The target was a ChsH2 C-terminal OB-fold domain-containing protein from Nocardiaceae, possibly one domain of the full protein. Its site consisted mostly of β-strands, bordered by loops.

Target sequence: MHVHAAVPIVNYLKLDGDEAYLLATDCSSCGASYLGTRIACSRCSSRTFVERRLPQDGTVGSFSIVHRASAPVVTPFVSALVDLSDGTTVKANIIDCPPDADHVRLGMSTTLRIYEVGRDSEGTVAMAFGFAPNKTDTAPSATKESR

Starting design, a 94-residue minibinder: GELYIDMFVIARSPKSARRQIAYLVLDALANFLGLPDGNPLIDDPNAPPDVERFRKLLSGLPGIDAVVVTVLYEDGTEETLRLTKDDFVFPDDQ

In silico complex, binder last:
């Protein structure tokens, strides 16, 4: 039996055994934050950074429901700004729920999840990430018509 | 001409959401064009959006001068935004 390898599709998604996290880097001079590594800070040109593992929990900020995209992107999908518990904001898709305004709402609690987006001929799995609604979250009693 | 990306943006308020709307529109435009994820980092959440990225994306669309999106705010109000390269090249905030 051969075990299939898993490779993240972006360099700031880190796969560590059973854990996944997003890697940020903070400029040591000015404090600007980036996903993944950089040669130089775009704000102050410093080349010195400190790495930081981002928290996995966040809340949905502004989001969009997108009905058009080029293949192979499946539509509709939800693209969101997710406000993480450490104050960092990241752009990510909301996944593992219906992609509509009845199931995605401002302030909704979410957690980082990874998912397969492809396989190569050797069985290597390409992994992406998104933020999924918390399973234990109690839905608010707000009612909205579907969009 | 105008490009209508079939999308809805849901945002907290007009005052607090302008940067966020811009990032969401850039993401949708990149997906419409079949381009790689072009916004992996928000390096200053209070900074204006990257106008050069917006210009580059529009320059790949011959005959398109504007992108039109619908925004629904938390208070139930709705806005239609028409975004051109001039909305990102000539910052009108003083």
């Amino acid at each position: 039996m051969h075990v299939h390898a898993a490779v993240p599709i972006v360099n700031y998604l880190k796969l560590d055994g059973d854990e996944a996290y997003l890697l940020a880097t903070d400029c040591s001079s000015c404090g600007a934050s980036y996903l993944g590594t950089r040669i130089a800070c775009s704000r102050c040109s410093s080349r010195t950074f400190v790495e930081r593992r981002l928290p996995q929990d966040g809340t949905v900020g502004s989001f969009s429901i997108v009905h058009r995209a080029s293949a192979p992107v499946v539509t509709p999908f939800v693209s969101a700004l997710v406000d993480l518990s450490d104050g960092t904001t990241v752009k990510a898709n909301i996944i593992d729920c219906p992609p509509d305004a009845d199931h995605v709402r401002l302030g909704m609690s979410t957690t980082l999840r990874i998912y397969e987006v492809g396989r190569d001929s050797e069985g290597t799995v390409a992994m992406a990430f998104g933020f999924a609604p918390n399973k234990t979250d109690t839905a608010p009693s707000a009612t909205k018509e579907s969009r | 001409g105008e490009l209508y990306i079939d999308m809805f943006v849901i945002a907290r308020s007009p005052k607090s959401a302008r940067r966020q709307i811009a990032y969401l529109v850039l993401d949708a435009l990149a997906n419409f064009l079949g381009l790689p994820d072009g916004n992996p980092l928000i390096d200053d959440p209070n900074a204006p959006p990257d106008v050069e990225r917006f210009r580059k994306l529009l320059s790949g669309l011959p005959g398109i001068d504007a992108v039109v999106v619908t925004v629904l705010y938390e208070d139930g109000t709705e806005e239609t935004l028409r975004l051109t390269k001039d909305d990102f090249v000539f910052p009108d905030d003083q």

At the start, the binder's first strand paired through backbone hydrogen bonds with target F63, I65 and H67. Its first helix lay across target S62, S79 and K91, and a following loop reached target Y34 and T89. Each trial was compared with the parent, the best design up to that point. All structures and effects came from computed predictions of the interface, not from measurement.

## Trial 1: L41Y

Binder loop residue L41 rested against target S33, Y34 and L35. When it came to L41Y, predicted binding to the target got worse, and the change was dropped. The tyrosine only grazed those residues and target T89 and V90, while binder D6 lost its packing against target H67. The larger, more rigid ring probably could not settle where leucine had.

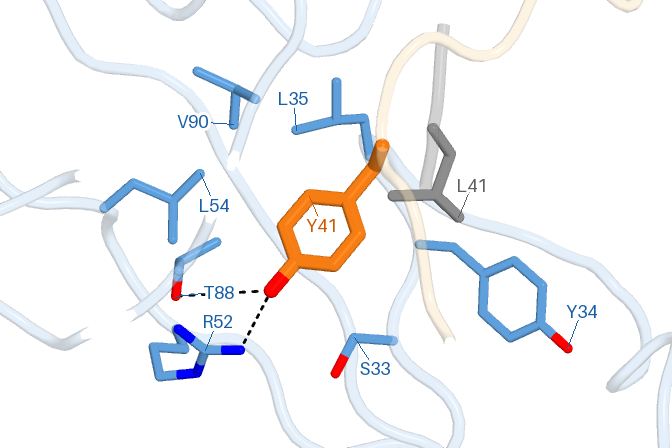
L41Y beside target S33, Y34, L35 and V90, with the old side chain in gray, the new one in orange and target residues in blue. Dashes in these pictures mark polar contacts in a single prediction; only those that persist from model to model count as bonds in the text.

## Trial 2: R12L

Binder R12, in the loop after the first strand, lightly touched target V60, G61, L106 and G107. With R12L, the predicted affinity of the binder for the target fell sharply, so arginine stayed. The variant could not be placed reliably on the target. Such light contacts hardly explained the loss, though arginine's charge or hydrogen bonding may have mattered.

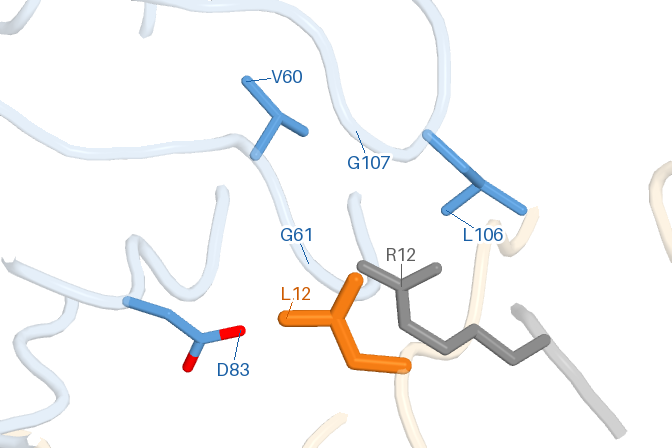
R12L, overlaid on the parent's pose, near target V60, G61, D83, L106 and G107.

## Trial 3: I42R

Binder loop residue I42 lay against target T89. With I42R applied, binding to the target was predicted to be greatly reduced, and isoleucine was kept. No dependable bound arrangement emerged. A long, charged side chain was presumably a poor substitute for a compact hydrophobic contact.

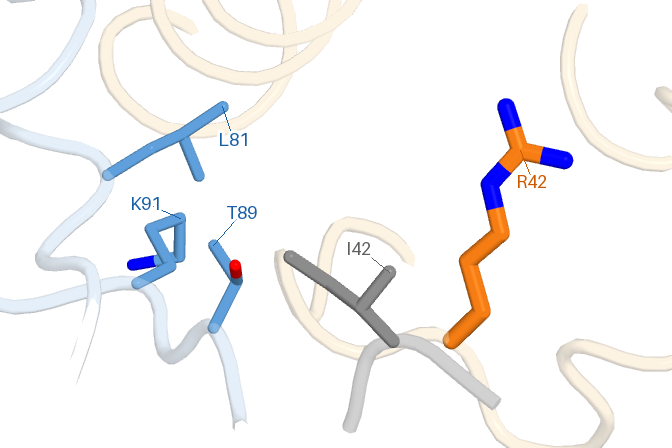
I42R, overlaid on the parent's pose, with target L81, T89 and K91.

## Trial 4: L24K

Binder L24, on the first helix, sat against target S62, F63, S79 and A80. When it came to L24K, modelled binding got much worse, and the parent stood. The binder's position became uncertain. Lysine would likely have buried a charge between the helix and the target's strands, with no acidic partner among those residues.

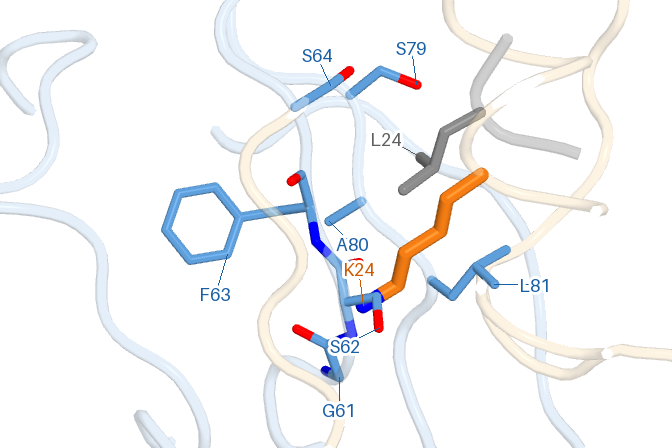
L24K, overlaid on the parent's pose, among target S62, F63, S64, S79 and A80.

## Trial 5: M7Y

Binder M7, in the first strand, contacted target V66. With M7Y, the computed affinity for the target fell steeply, and methionine was retained. The complex was too uncertain for new contacts to be assigned. Flexible methionine may have fitted beside the paired strands in a way that a bulky ring could not.

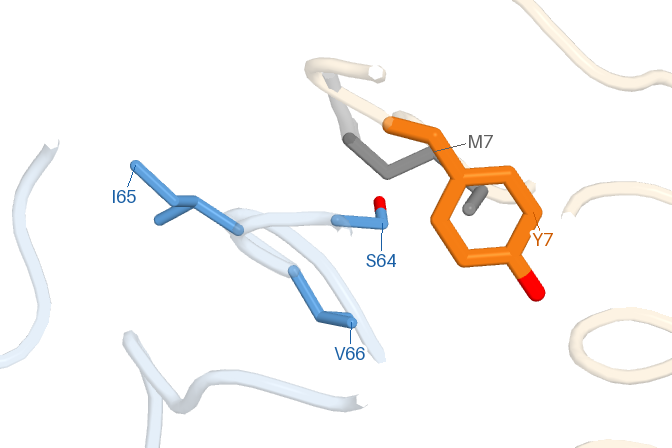
M7Y next to target S64, I65 and V66.

## Trial 6: E74R

Binder loop residue E74 leaned on target L106. With E74R applied, binding was expected to be much reduced, so the change was discarded. The variant had no reliable placement. A contact with leucine did not explain this, although reversing the charge may have disturbed the local electrostatics.

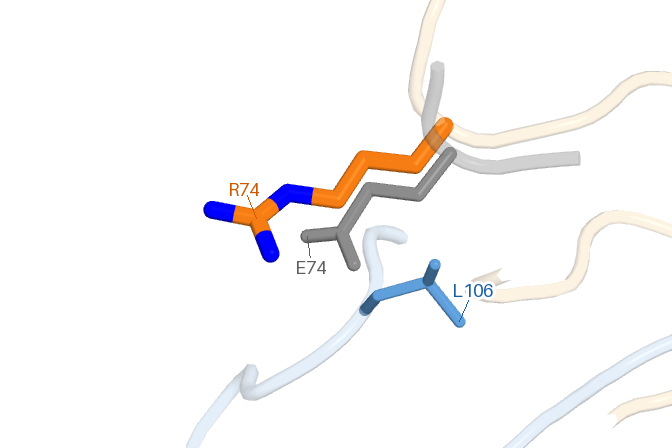
E74R beside target L106.

## Trial 7: E78I

Binder E78, in the third strand, had no consistent contact with the target. When it came to E78I, predicted binding got worse, and the starting design remained the parent. Isoleucine made no lasting contact either. Binder F8 gained a backbone hydrogen bond to target S64, but binder D6 lost its hold on target H67, as did binder M7 on target V66. The change seemed to disturb the strand pairing indirectly.

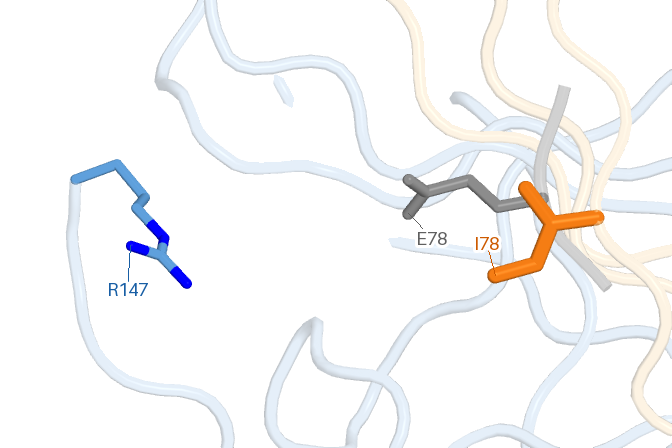
E78I with target R147.

## Trial 8: F32A

Binder F32, on the first helix, pressed against target R68 and made a backbone hydrogen bond to target S70. With F32A, the predicted affinity of the binder for the target rose, and this variant became the parent. Alanine lay against target P72 instead. Removing the ring probably let the helix settle differently against this target loop.

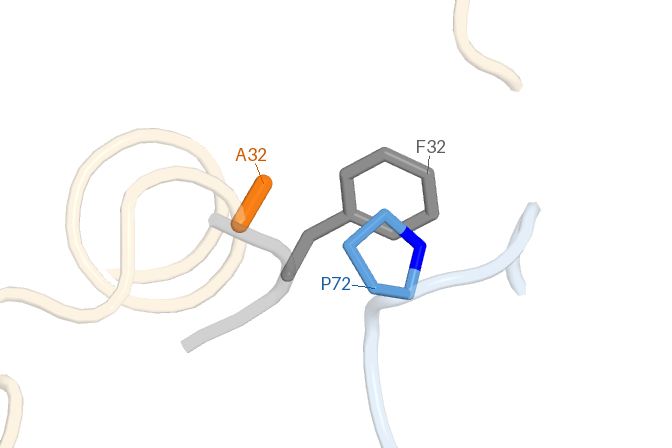
F32A near target P72, with the old binder overlaid on the new pose.

## Trial 9: L24K

In the parent carrying F32A, binder L24 contacted target V66 and F77. With L24K applied to this background, modelled binding was again greatly reduced, and the change was rejected. Once more, no trustworthy complex was obtained. Two similar results in different surroundings suggested that this face of the helix could not accommodate a long, charged side chain.

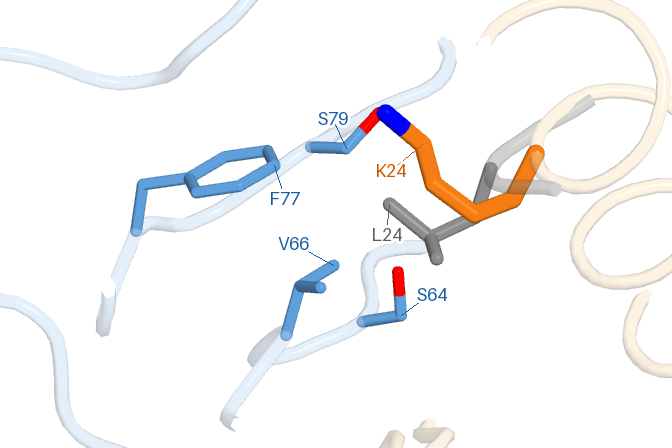
L24K among target S64, V66, F77 and S79.

## Trial 10: I10Q

Binder I10, in the first strand, paired with the backbone of target F63 and touched target F63 and L106. When it came to I10Q, predicted binding got better, making F32A+I10Q the parent. Glutamine kept those interactions, while binder L3 gained contact with target S70 and binder F8 with target F63. The local contacts did not explain the gain, which may have come from a small adjustment along the strand.

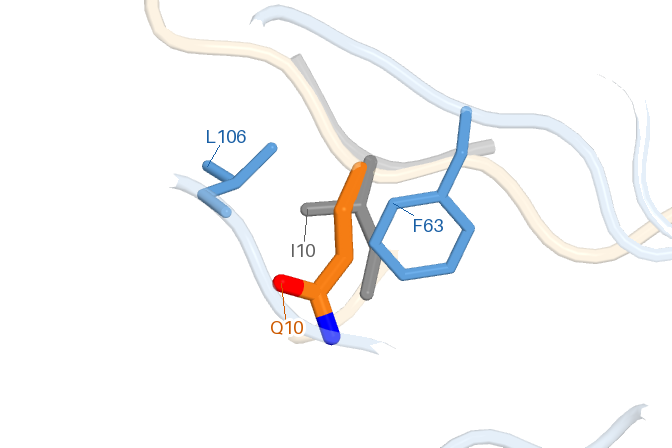
I10Q beside target F63 and L106.

## Trial 11: L24T

Binder helix residue L24 still rested on target V66 and F77. With L24T, the computed affinity rose, and F32A+I10Q+L24T became the parent. Threonine hydrogen-bonded to target S64 and sat against both S64 and S79. Binder D27 gained a hydrogen bond to target S79, binder N31 gained one to the backbone of target V74, and binder I5 met target V66. Binder Q20 let go of target S64, and binder L3 of target S70. Unlike lysine, a small, neutral hydroxyl side chain apparently suited this serine-lined surface.

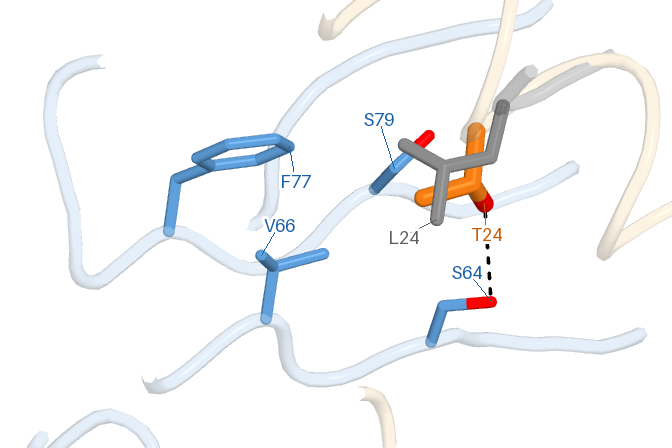
L24T among target S64, V66, F77 and S79.

## Trial 12: I42V

Binder loop residue I42 now lay against target Y34. With I42V applied, binding was predicted to be maintained, and the parent was kept. Valine contacted target L35 instead. Binder Q20 gained a hydrogen bond to target S79 and binder N31 packed against target V74, while binder R12 lost its hydrogen bond to the backbone of target G61. Valine probably preserved the compact hydrophobic character that arginine had lacked.

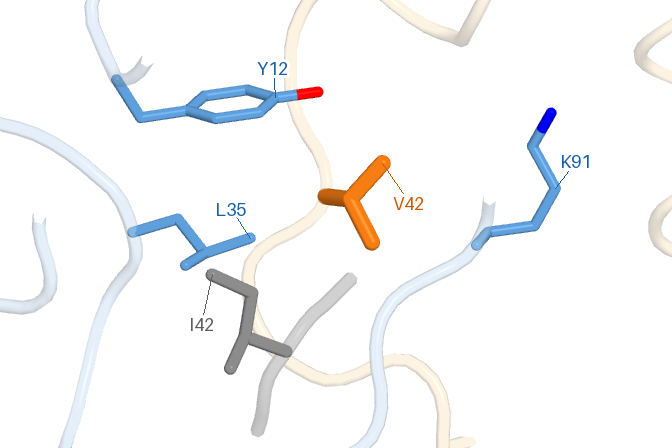
I42V near target Y12, L35 and K91, with the old binder overlaid on the new pose.

## Trial 13: V9Y

Binder V9, in the first strand, sat against target S64. When it came to V9Y, modelled binding got worse, and valine stayed. Tyrosine only brushed target F63 and S64. Binder A11 gained contact with target S62, binder R12 switched to a backbone-to-backbone bond with target G61, and binder R19 lost target L81. The ring was likely too large to reproduce valine's close fit.

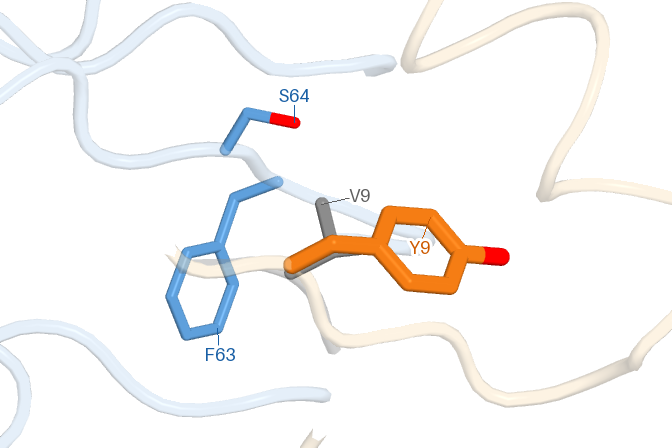
V9Y beside target F63 and S64.

## Trial 14: D43H

Binder loop residue D43 made only glancing contact with target S33. With D43H, the predicted affinity stayed about where it was, and the change was not adopted. Histidine just reached target T89. Binder Q20 gained a hydrogen bond to target S64, and binder R12 lost its bond to target G61. This position seemed too peripheral for the swap to matter much.

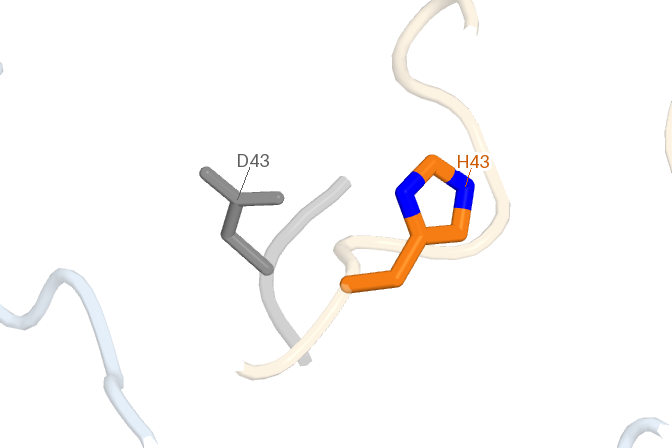
D43H, with the old binder overlaid on the new pose and no target residue close enough to draw.

## Trial 15: F8Y

Binder F8, in the first strand, paired with the backbone of target I65 and nestled against target F63, I65 and A101. With F8Y applied, computed binding was essentially maintained, and the parent stood. Tyrosine kept these interactions. Binder N31 and A32 gained contacts with target V74 and V73, respectively. Hydrogen bonds from binder D6 to target H67 and binder R12 to target G61 were lost, as was the contact of binder M7 with target V66. The gains and losses may have cancelled out.

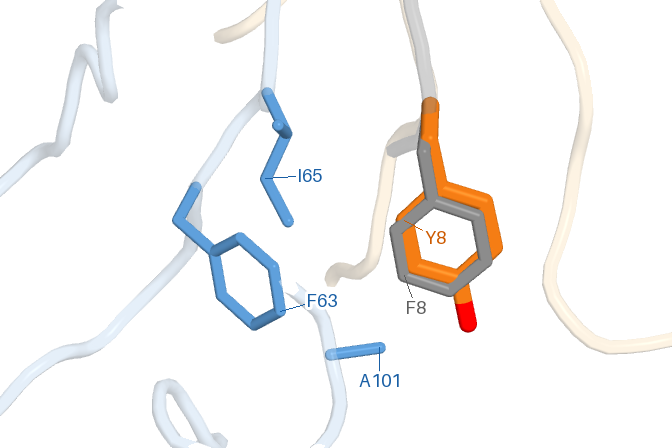
F8Y against target F63, I65 and A101.

## Trial 16: E2T

Binder E2, at the beginning of the first strand, skimmed target S70. When it came to E2T, predicted binding stayed about where it was, so glutamate remained. Threonine touched the same serine just as lightly, and no other contacts changed. Neither side chain appeared to contribute much.

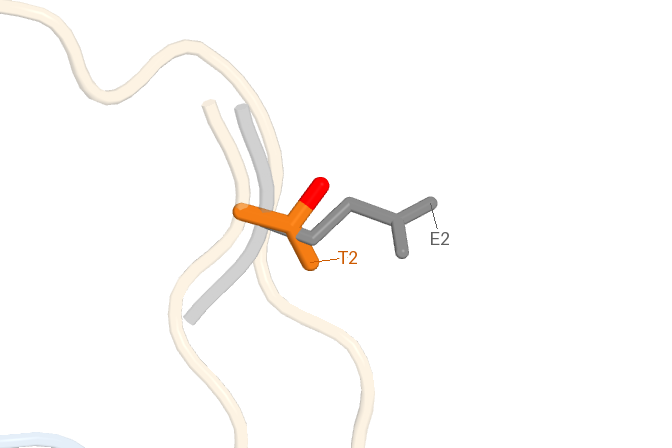
E2T, with no target residue close enough to draw.

## Trial 17: F8I

Binder F8 still lay against target F63, I65 and A101. With F8I, the expected affinity for the target was about unchanged, and phenylalanine was kept. Isoleucine preserved the backbone bond to target I65 but leaned on target H67. Binder L41 gained contact with target S33 and L35, and binder I42 with target T89, while binder R12 lost its bond to target G61. Together with F8Y, this suggested that backbone pairing mattered more here than an aromatic ring.

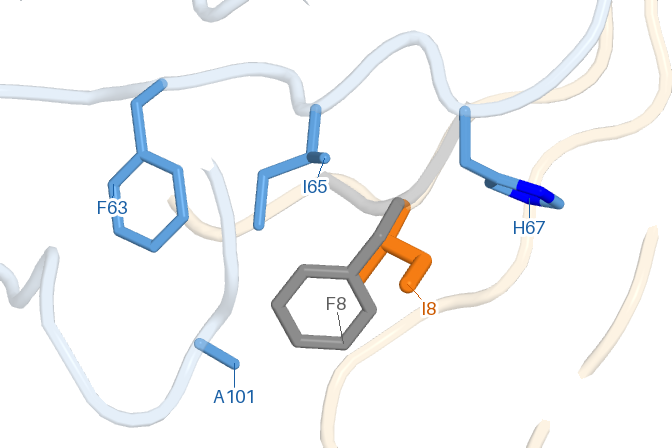
F8I among target F63, I65, H67 and A101.

## The final design and the target's preferences

The best design was F32A+I10Q+L24T, predicted to bind far better than the start, with a confidently modelled interface.

Final sequence: GELYIDMFVQARSPKSARRQIAYTVLDALANALGLPDGNPLIDDPNAPPDVERFRKLLSGLPGIDAVVVTVLYEDGTEETLRLTKDDFVFPDDQ

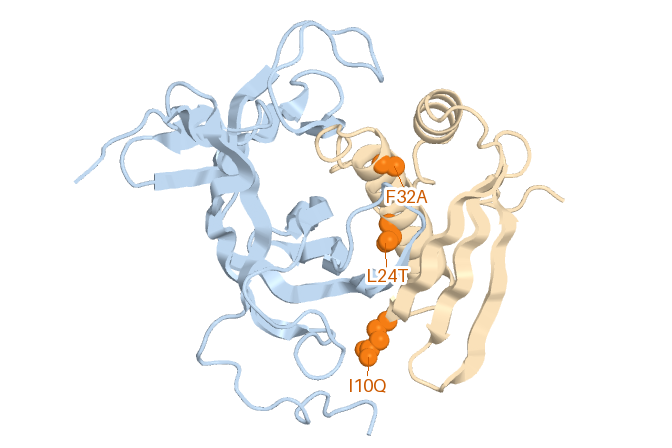
The whole final complex, with the target in pale blue, the binder in pale orange and the side chains of F32A+I10Q+L24T as orange spheres.

The predictions favored a binder strand whose positions 4, 6, 8 and 10 formed backbone hydrogen bonds along target F63 to S70. Phenylalanine, tyrosine and isoleucine all served at binder position 8, and glutamine outranked isoleucine at 10. Methionine at 7 and valine at 9 were both preferred to bulky tyrosine.

On the binder's helix, they favored small side chains at two places: threonine at 24, facing target S64 and S79, and alanine at 32, against target P72. Polar contacts surrounded these in the final model. Binder Q20 hydrogen-bonded to target S62 and nearby backbone, and salt bridges joined binder D27, D6 and R12 to target K91, R68 and D83, respectively.

In the binder's loops, the predictions favored leucine at 41 and a compact branched hydrophobe at 42, and away from the interface they preferred glutamate to isoleucine at 78. They weighed most heavily against lysine at binder position 24, arginine at 42 or 74, tyrosine at 7, and leucine in place of R12.